A binder for this DUF2642 domain-containing protein from Bacillaceae faced a problem of shape and chemistry: how to cover a surface assembled from strands, a helix and proline-rich loops, where nonpolar side chains lay among charges and backbone groups needing hydrogen-bond partners. All structures here were computed, and every binding outcome was derived from them rather than measured.

The target sequence was: MSLESRPINEIRYEVVTEAFTEAIGSRALIMIAEFPFLVIGQIEKVVGDFVFICVETTHISELEGRVMRIHLDDVVVFYIENDGPRIPKINS

The starting design, an 85-residue minibinder, was: SPPPPYNAYVFFALLNYDYDVKKNREKIKKILHRAAKNAKELGIDPVDFIKIFLEGAKRMDQDSEEVREMIKIIEEVLKEVEKEQ

Structure prediction before any mutation:
């Protein structure tokens, strides 16, 4: 069978993984495909296929202040704040 | 020359093996509408929320046809969300 080393899914993985890895410490928002939740928080680390987010705001308030482990395959949309537009804070 | 800073960009919908902004236009719009709805449920103004993605996309390399097409898609969703408010 072909030794395809570069299917588009692997390229997508590398780009997403690199983006989160380079942004450790930054505030980000992530939307997850399996449940339509937004997670806003600080990127803590990237280990294997997972990003770890210290949750600031999400739809389940019991998760706030905890570290959430998100499989990169489940990420549908993300935005990393860094030096760009600010992700709104809910606590006004 | 260095690549655009990833810390200021928006990544959409790496949905399939065959990622193509034009091919997936309707999926991307559906995802953005869902994101706006989820933001509203959190107490975030959905118009302001979609504007974050628009500003993020505009900071990317606009010589890229994919980036230009993504900006057009986000602008369409923004107008639709504005009408829903």
């Amino acid at each position: 069978m072909s030794l395809e080393s570069r299917p588009i899914n692997e390229i997508r993985y590398e780009v997403v993984t690199e983006a989160f890895t380079e942004a450790i410490g930054s505030r980000a928002l992530i939307m997850i495909a399996e449940f339509p939740f937004l997670v806003i928080g600080q990127i803590e680390k990237v280990v294997g296929d997972f990003v770890f987010i210290c949750v600031e705001t999400t739809h389940i308030s019991e998760l706030e202040g905890r570290v959430m482990r998100i499989h990169l395959d489940d990420v549908v949309v993300f935005y990393i704040e860094n030096d760009g537009p600010r992700i709104p804070k809910i606590n006004s | 020359s260095p690549p655009p800073p990833y810390n200021a960009y928006v990544f959409f919908a790496l949905l399939n093996y065959d990622y193509d902004v034009k091919k997936n236009r309707e999926k991307i719009k559906k995802i953005l509408h869902r994101a706006a709805k989820n933001a509203k449920e959190l107490g975030i103004d959905p118009v302001d929320f979609i504007k974050i993605f628009l500003e993020g996309a505009k900071r990317m390399d606009q010589d890229s046809e994919e980036v230009r097409e993504m900006i057009k898609i986000i602008e369409e969703v923004l107008k639709e969300v504005e009408k829903e408010q």

Each step mutated the incumbent, the best design up to that point. The first changed Glu55 to Leu in the binder's third helix, where the glutamate lay against target Pro85. Carrying this mutation, the binder was predicted to interact more weakly than the incumbent. No reliable pose emerged, so the contacts offered no explanation.

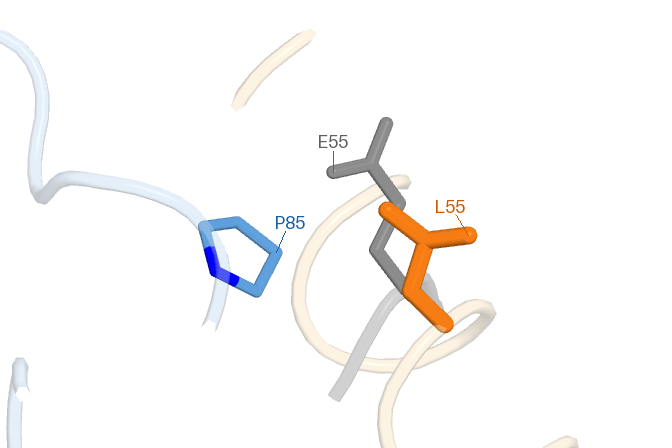
Glu55 to Leu beside target Pro85, with the old side chain gray, the new one orange and the target's residues blue. The close-ups each come from a single predicted structure, whose polar contacts are dashed; the text counts only contacts that most of the models share.

The next step combined Tyr17 to Ile with Ala39 to Asp. The loop tyrosine rested on target Ile8 and Asn9, while the alanine, in the second helix, grazed target Leu38. The predicted consequence was greatly weakened binding, with no dependable pose. Either the lost ring or a charge beside leucine could have been responsible.

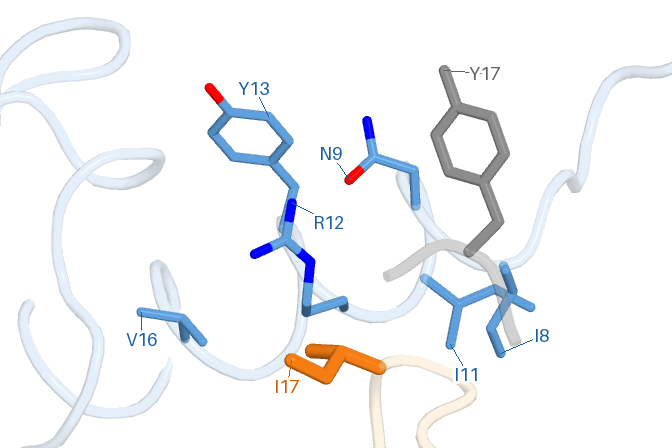
Tyr17 to Ile near target Ile8, Asn9 and Arg12.

Phe12 to Trp and Arg59 to Tyr altered a loop contact with target Val77 and a third-helix salt bridge to target Asp83. The computed outcome was a loss of binding, and the complex could not be placed with confidence. Crowding and loss of the charge pair were both plausible causes.

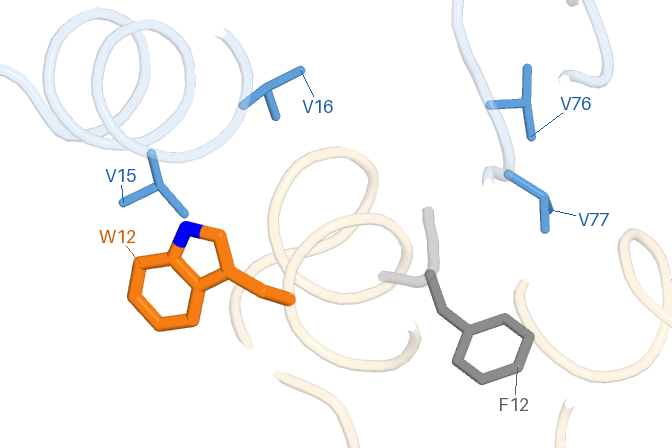
Phe12 to Trp near target Val76 and Val77.

Leu42 to Met changed a second-helix residue nestled among target Leu38, Thr57, Thr58 and His59. Predicted binding fell far below the incumbent's, leaving no trustworthy pose. Since both side chains are nonpolar, the site probably depended on leucine's branched shape.

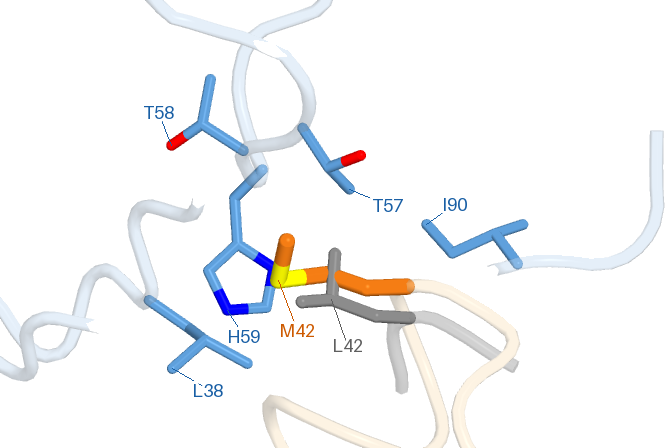
Leu42 to Met among target Leu38, Thr57, Thr58 and His59.

Leu14 to Ala shortened a loop residue that only brushed target Arg12 and Val76. The resulting modelled interaction roughly matched the incumbent's. Alanine settled against Val76, suggesting that a methyl group sufficed in this pose, but the mutation was not kept.

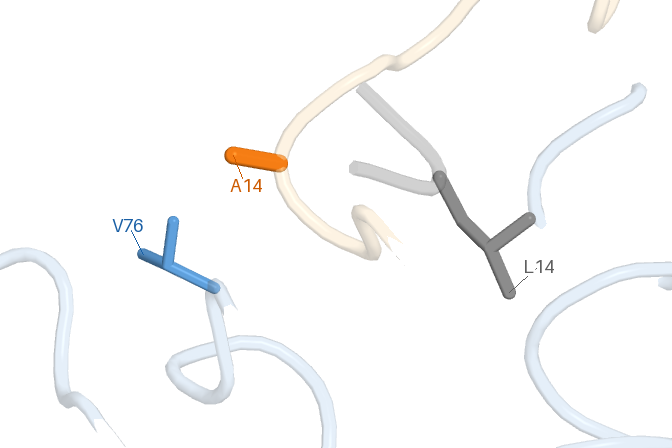
Leu14 to Ala beside target Val76.

Ile52 to Trp and Phe53 to Leu came together in the third helix. The isoleucine touched target Tyr79 and Pro88, and the phenylalanine target Leu29 and Val77. Weakened binding was the predicted consequence, without a credible pose. One site may have been overfilled or the other underfilled.

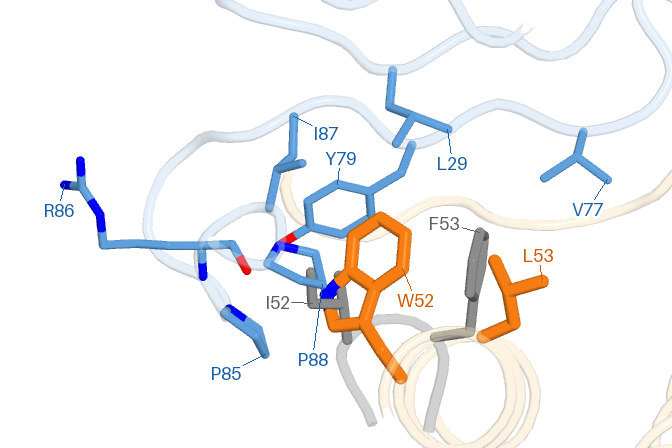
Ile52 to Trp and Phe53 to Leu near target Leu29, Val77, Tyr79 and Pro88.

Ile44 to Met changed the loop between the second and third helices, where isoleucine lay on target Pro88 and Ile90. The outcome was a large predicted gain in binding, and this design became the incumbent. Methionine kept the same partners, while binder Gly43 gained a backbone hydrogen bond with target Asn91. Binder Asp48 and Phe53 reached target Pro88 and Tyr79 respectively, although binder Phe49 left target Leu38. The flexible, unbranched side chain probably let the target's tail settle against the loop.

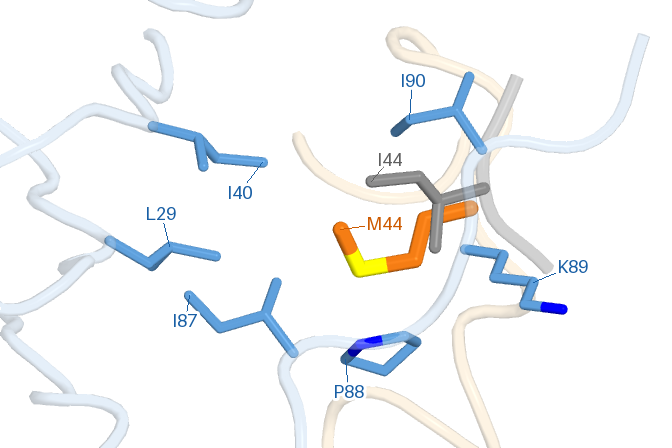
Ile44 to Met near target Pro88 and Ile90.

Asn16 to Pro, in a loop, and Gly56 to Ala, in the third helix, replaced residues with no persistent target contact. Predicted binding rose, and both were carried forward. The pose shifted: Ala56 met target Pro85, binder Tyr6 and Tyr9 met target Ile11 and Arg12 respectively, and Pro16 still had no steady partner. Proline may have stiffened the loop and alanine steadied the helix, but neither was tested alone.

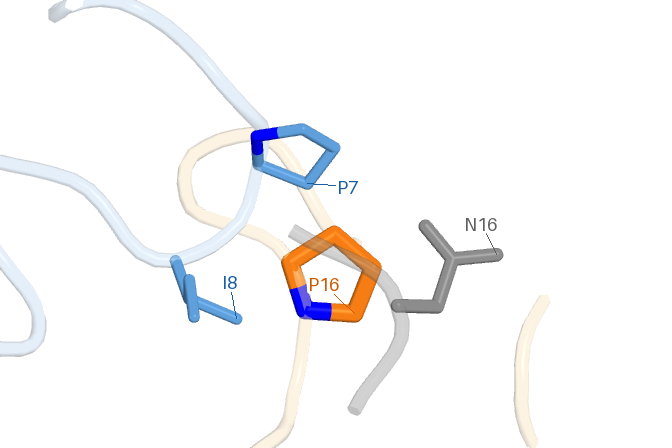
Asn16 to Pro near target Pro7 and Ile8.

Phe11 to Trp was paired with Leu42 to Ala. The loop phenylalanine touched target Tyr79 and shared a backbone hydrogen bond with target Phe78; the leucine now reached target Ile90 as well as its earlier partners. With both mutations, the predicted interaction was far weaker than the incumbent's. Trp11 held no lasting contact, and Ala42 merely skimmed target Leu38, His59 and Ile90. Either the broken backbone pairing or the emptied pocket could have explained the loss.

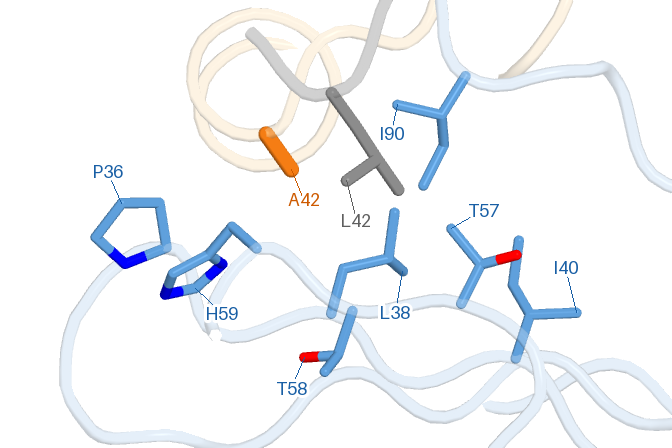
Leu42 to Ala among target Leu38, Thr57, His59 and Ile90.

Leu14 to Ala was then joined with Phe49 to Ile. The leucine now rested on target Val76, and the third-helix phenylalanine on target Leu29. The predicted consequence was preserved binding, and the incumbent stayed. Both contacts survived, and Ala14 added a backbone hydrogen bond with Val76, though binder Tyr6 and Tyr9 lost contacts with the target's helix. An aromatic ring seemed dispensable at position 49.

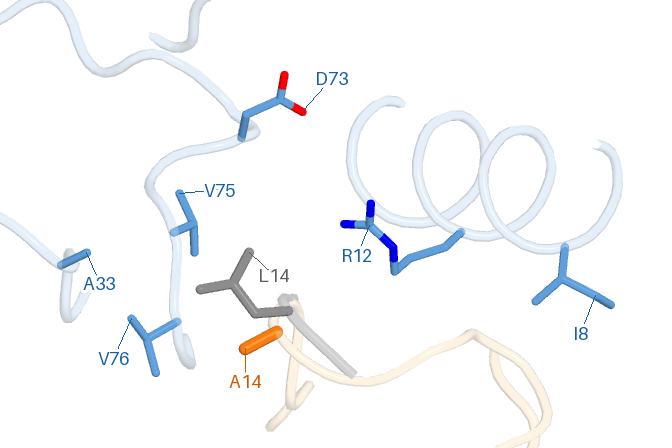
Leu14 to Ala near target Asp73, Val75 and Val76.

Phe49 to His altered that same contact with target Leu29. The computed outcome was a large loss of binding, with no reliable pose. Given the tolerance for isoleucine, polarity was the likely fault, since burying imidazole nitrogens without hydrogen-bond partners is costly.

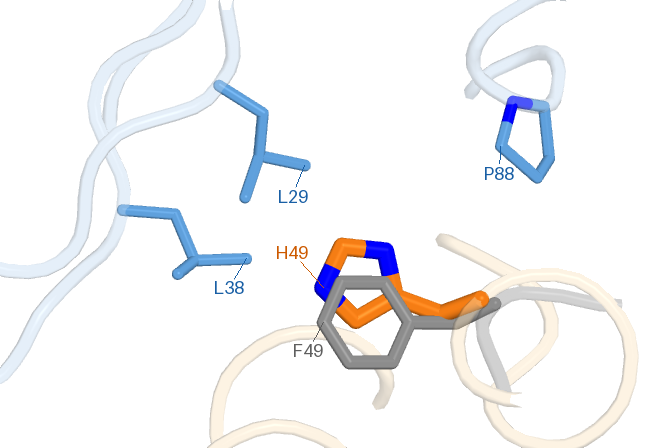
Phe49 to His near target Leu29, Leu38 and Pro88.

Pro16 to Phe and Leu42 to Phe replaced a proline without steady contacts and the leucine enclosed by target Leu38, Thr57, Thr58, His59 and Ile90. Predicted binding dropped steeply, and no convincing pose was found. A ring too bulky for the pocket would fit the earlier results at position 42, although the loop's loss of proline could also have contributed.

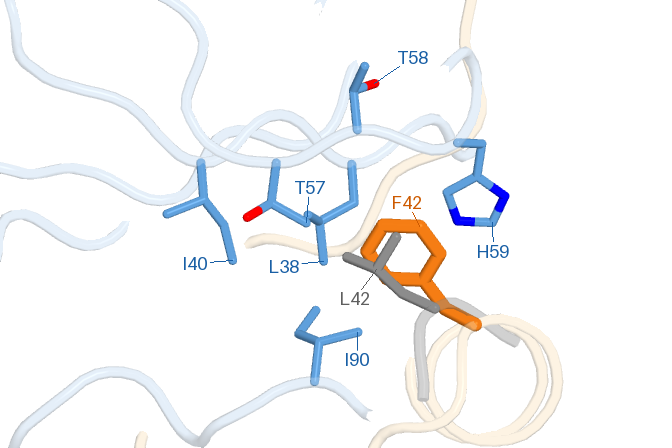
Leu42 to Phe among target Leu38, Thr57, His59 and Ile90.

Leu14 to Ala was next made alone in the current incumbent, trimming the side chain on target Val76. This binder was predicted to interact more weakly. Alanine again touched and hydrogen-bonded to Val76, but binder Tyr6, Ala13 and Phe53 lost target Ile11, Val16 and Tyr79 respectively. A mutation neutral in the starting design thus carried a cost here, perhaps because the pose had shifted.

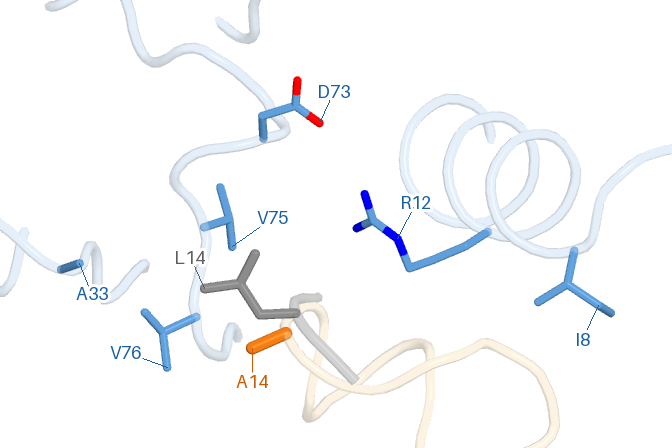
Leu14 to Ala near target Arg12, Val75 and Val76.

Met44 to Ile restored the original residue against target Pro88 and Ile90. The predicted consequence was weakened binding. Isoleucine kept both partners and binder Phe49 regained target Leu38, but binder Tyr6 and Tyr9 lost contacts with the target's helix. The reversal supported methionine's advantage, which perhaps lay in how it seated the whole binder.

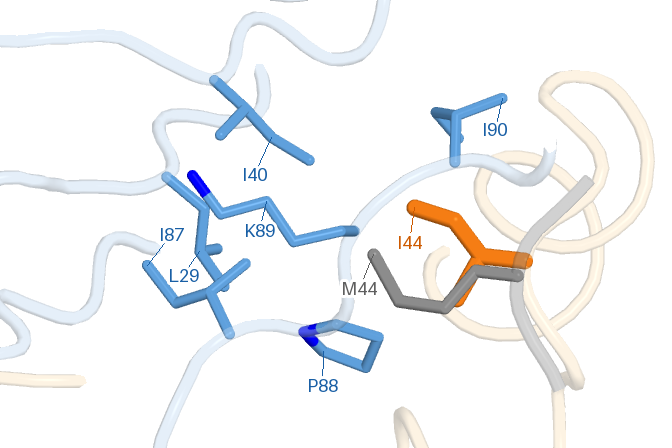
Met44 to Ile near target Pro88 and Ile90.

Tyr19 to Gly accompanied Ile52 to Met. The loop tyrosine had no regular partner, while the isoleucine touched target Tyr79, Pro85 and Pro88. The outcome was a predicted gain in binding, and both mutations entered the incumbent. Met52 kept those contacts and added target Ile87, Gly19 grazed target Ile8, and binder Arg59 met target Gly84. Methionine's reach plausibly helped, though glycine's share could not be separated.

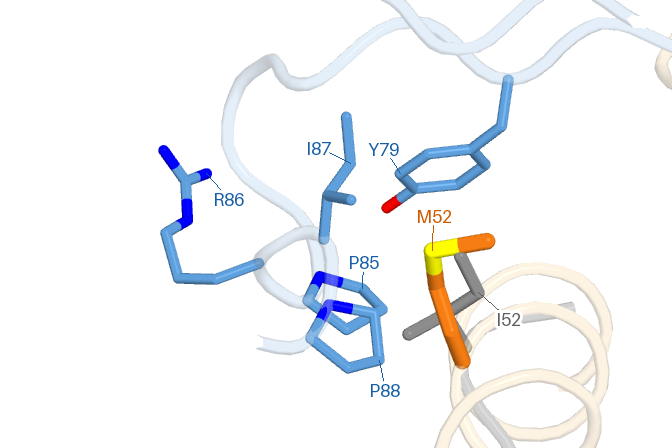
Ile52 to Met among target Tyr79, Pro85, Ile87 and Pro88.

Leu14 to His and Glu55 to Ile changed the residues lying on target Val76 and Pro85, respectively. Predicted binding stayed about level, and neither was kept. His14 turned toward target Asp73 and Asp74, hydrogen-bonding to the backbone of Asp73, while Ile55 remained on Pro85. New polar contacts may have offset lost packing. The result also argued against blaming the earlier Glu55 to Leu outcome simply on lost charge.

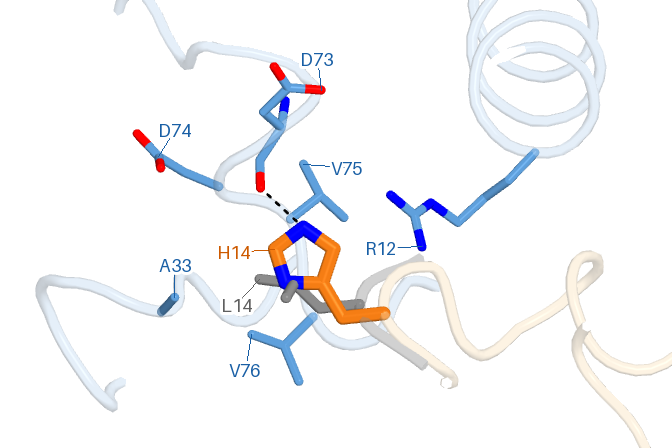
Leu14 to His near target Asp73, Asp74 and Val76.

Met52 to Asp put a carboxylate where methionine lay among target Tyr79, Pro85, Ile87 and Pro88. Carrying it, the binder was predicted to interact far more weakly than the incumbent, and it had no dependable pose. The short, charged side chain probably gave up nonpolar contact while paying heavily to shed water.

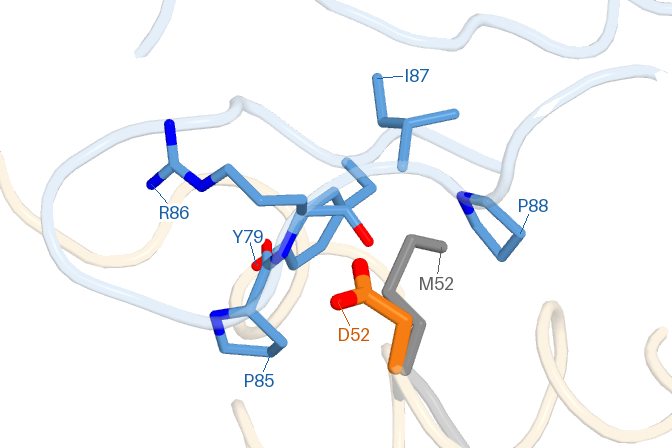
Met52 to Asp among target Tyr79, Pro85, Ile87 and Pro88.

The best design overall therefore carried Asn16 to Pro, Tyr19 to Gly, Ile44 to Met, Ile52 to Met and Gly56 to Ala. Its interface was confidently modelled, and its predicted binding was far stronger than that of the start.

Its sequence was: SPPPPYNAYVFFALLPYDGDVKKNREKIKKILHRAAKNAKELGMDPVDFIKMFLEAAKRMDQDSEEVREMIKIIEEVLKEVEKEQ

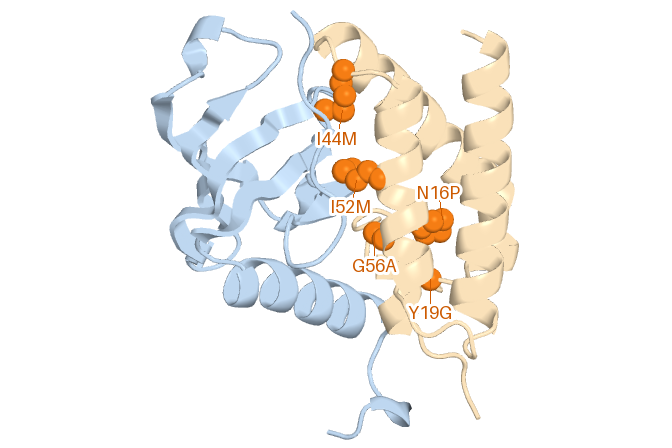
The whole final complex, with the target pale blue, the binder pale orange and the side chains that differ from the start as orange spheres.

The predictions favored a binder that combined backbone pairing with closely fitted nonpolar side chains. Binder Phe11 and Ala13 hydrogen-bonded to the backbone of target Phe78 and Val76, binder Gly43 did likewise with target Asn91, and binder Tyr6 and Tyr9 covered the target's helix. The target's tail favored flexible methionine at binder position 44, against Pro88 and Ile90, and probably at 52, with a small alanine at 56 beside target Tyr79 and Pro85. Binder position 42 was best served by leucine, and 49 by a nonpolar residue against target Leu29, while 14 and 55 allowed some variation depending on context.

The clearest things to avoid, by these predictions, were a reshaped side chain at binder position 42, a polar ring at 49 and a negative charge at 52. Tryptophan at 11, 12 or 52 and replacement of binder Tyr17, Ala39, Phe53 or Arg59 were also suspect, though each was tested only alongside another mutation.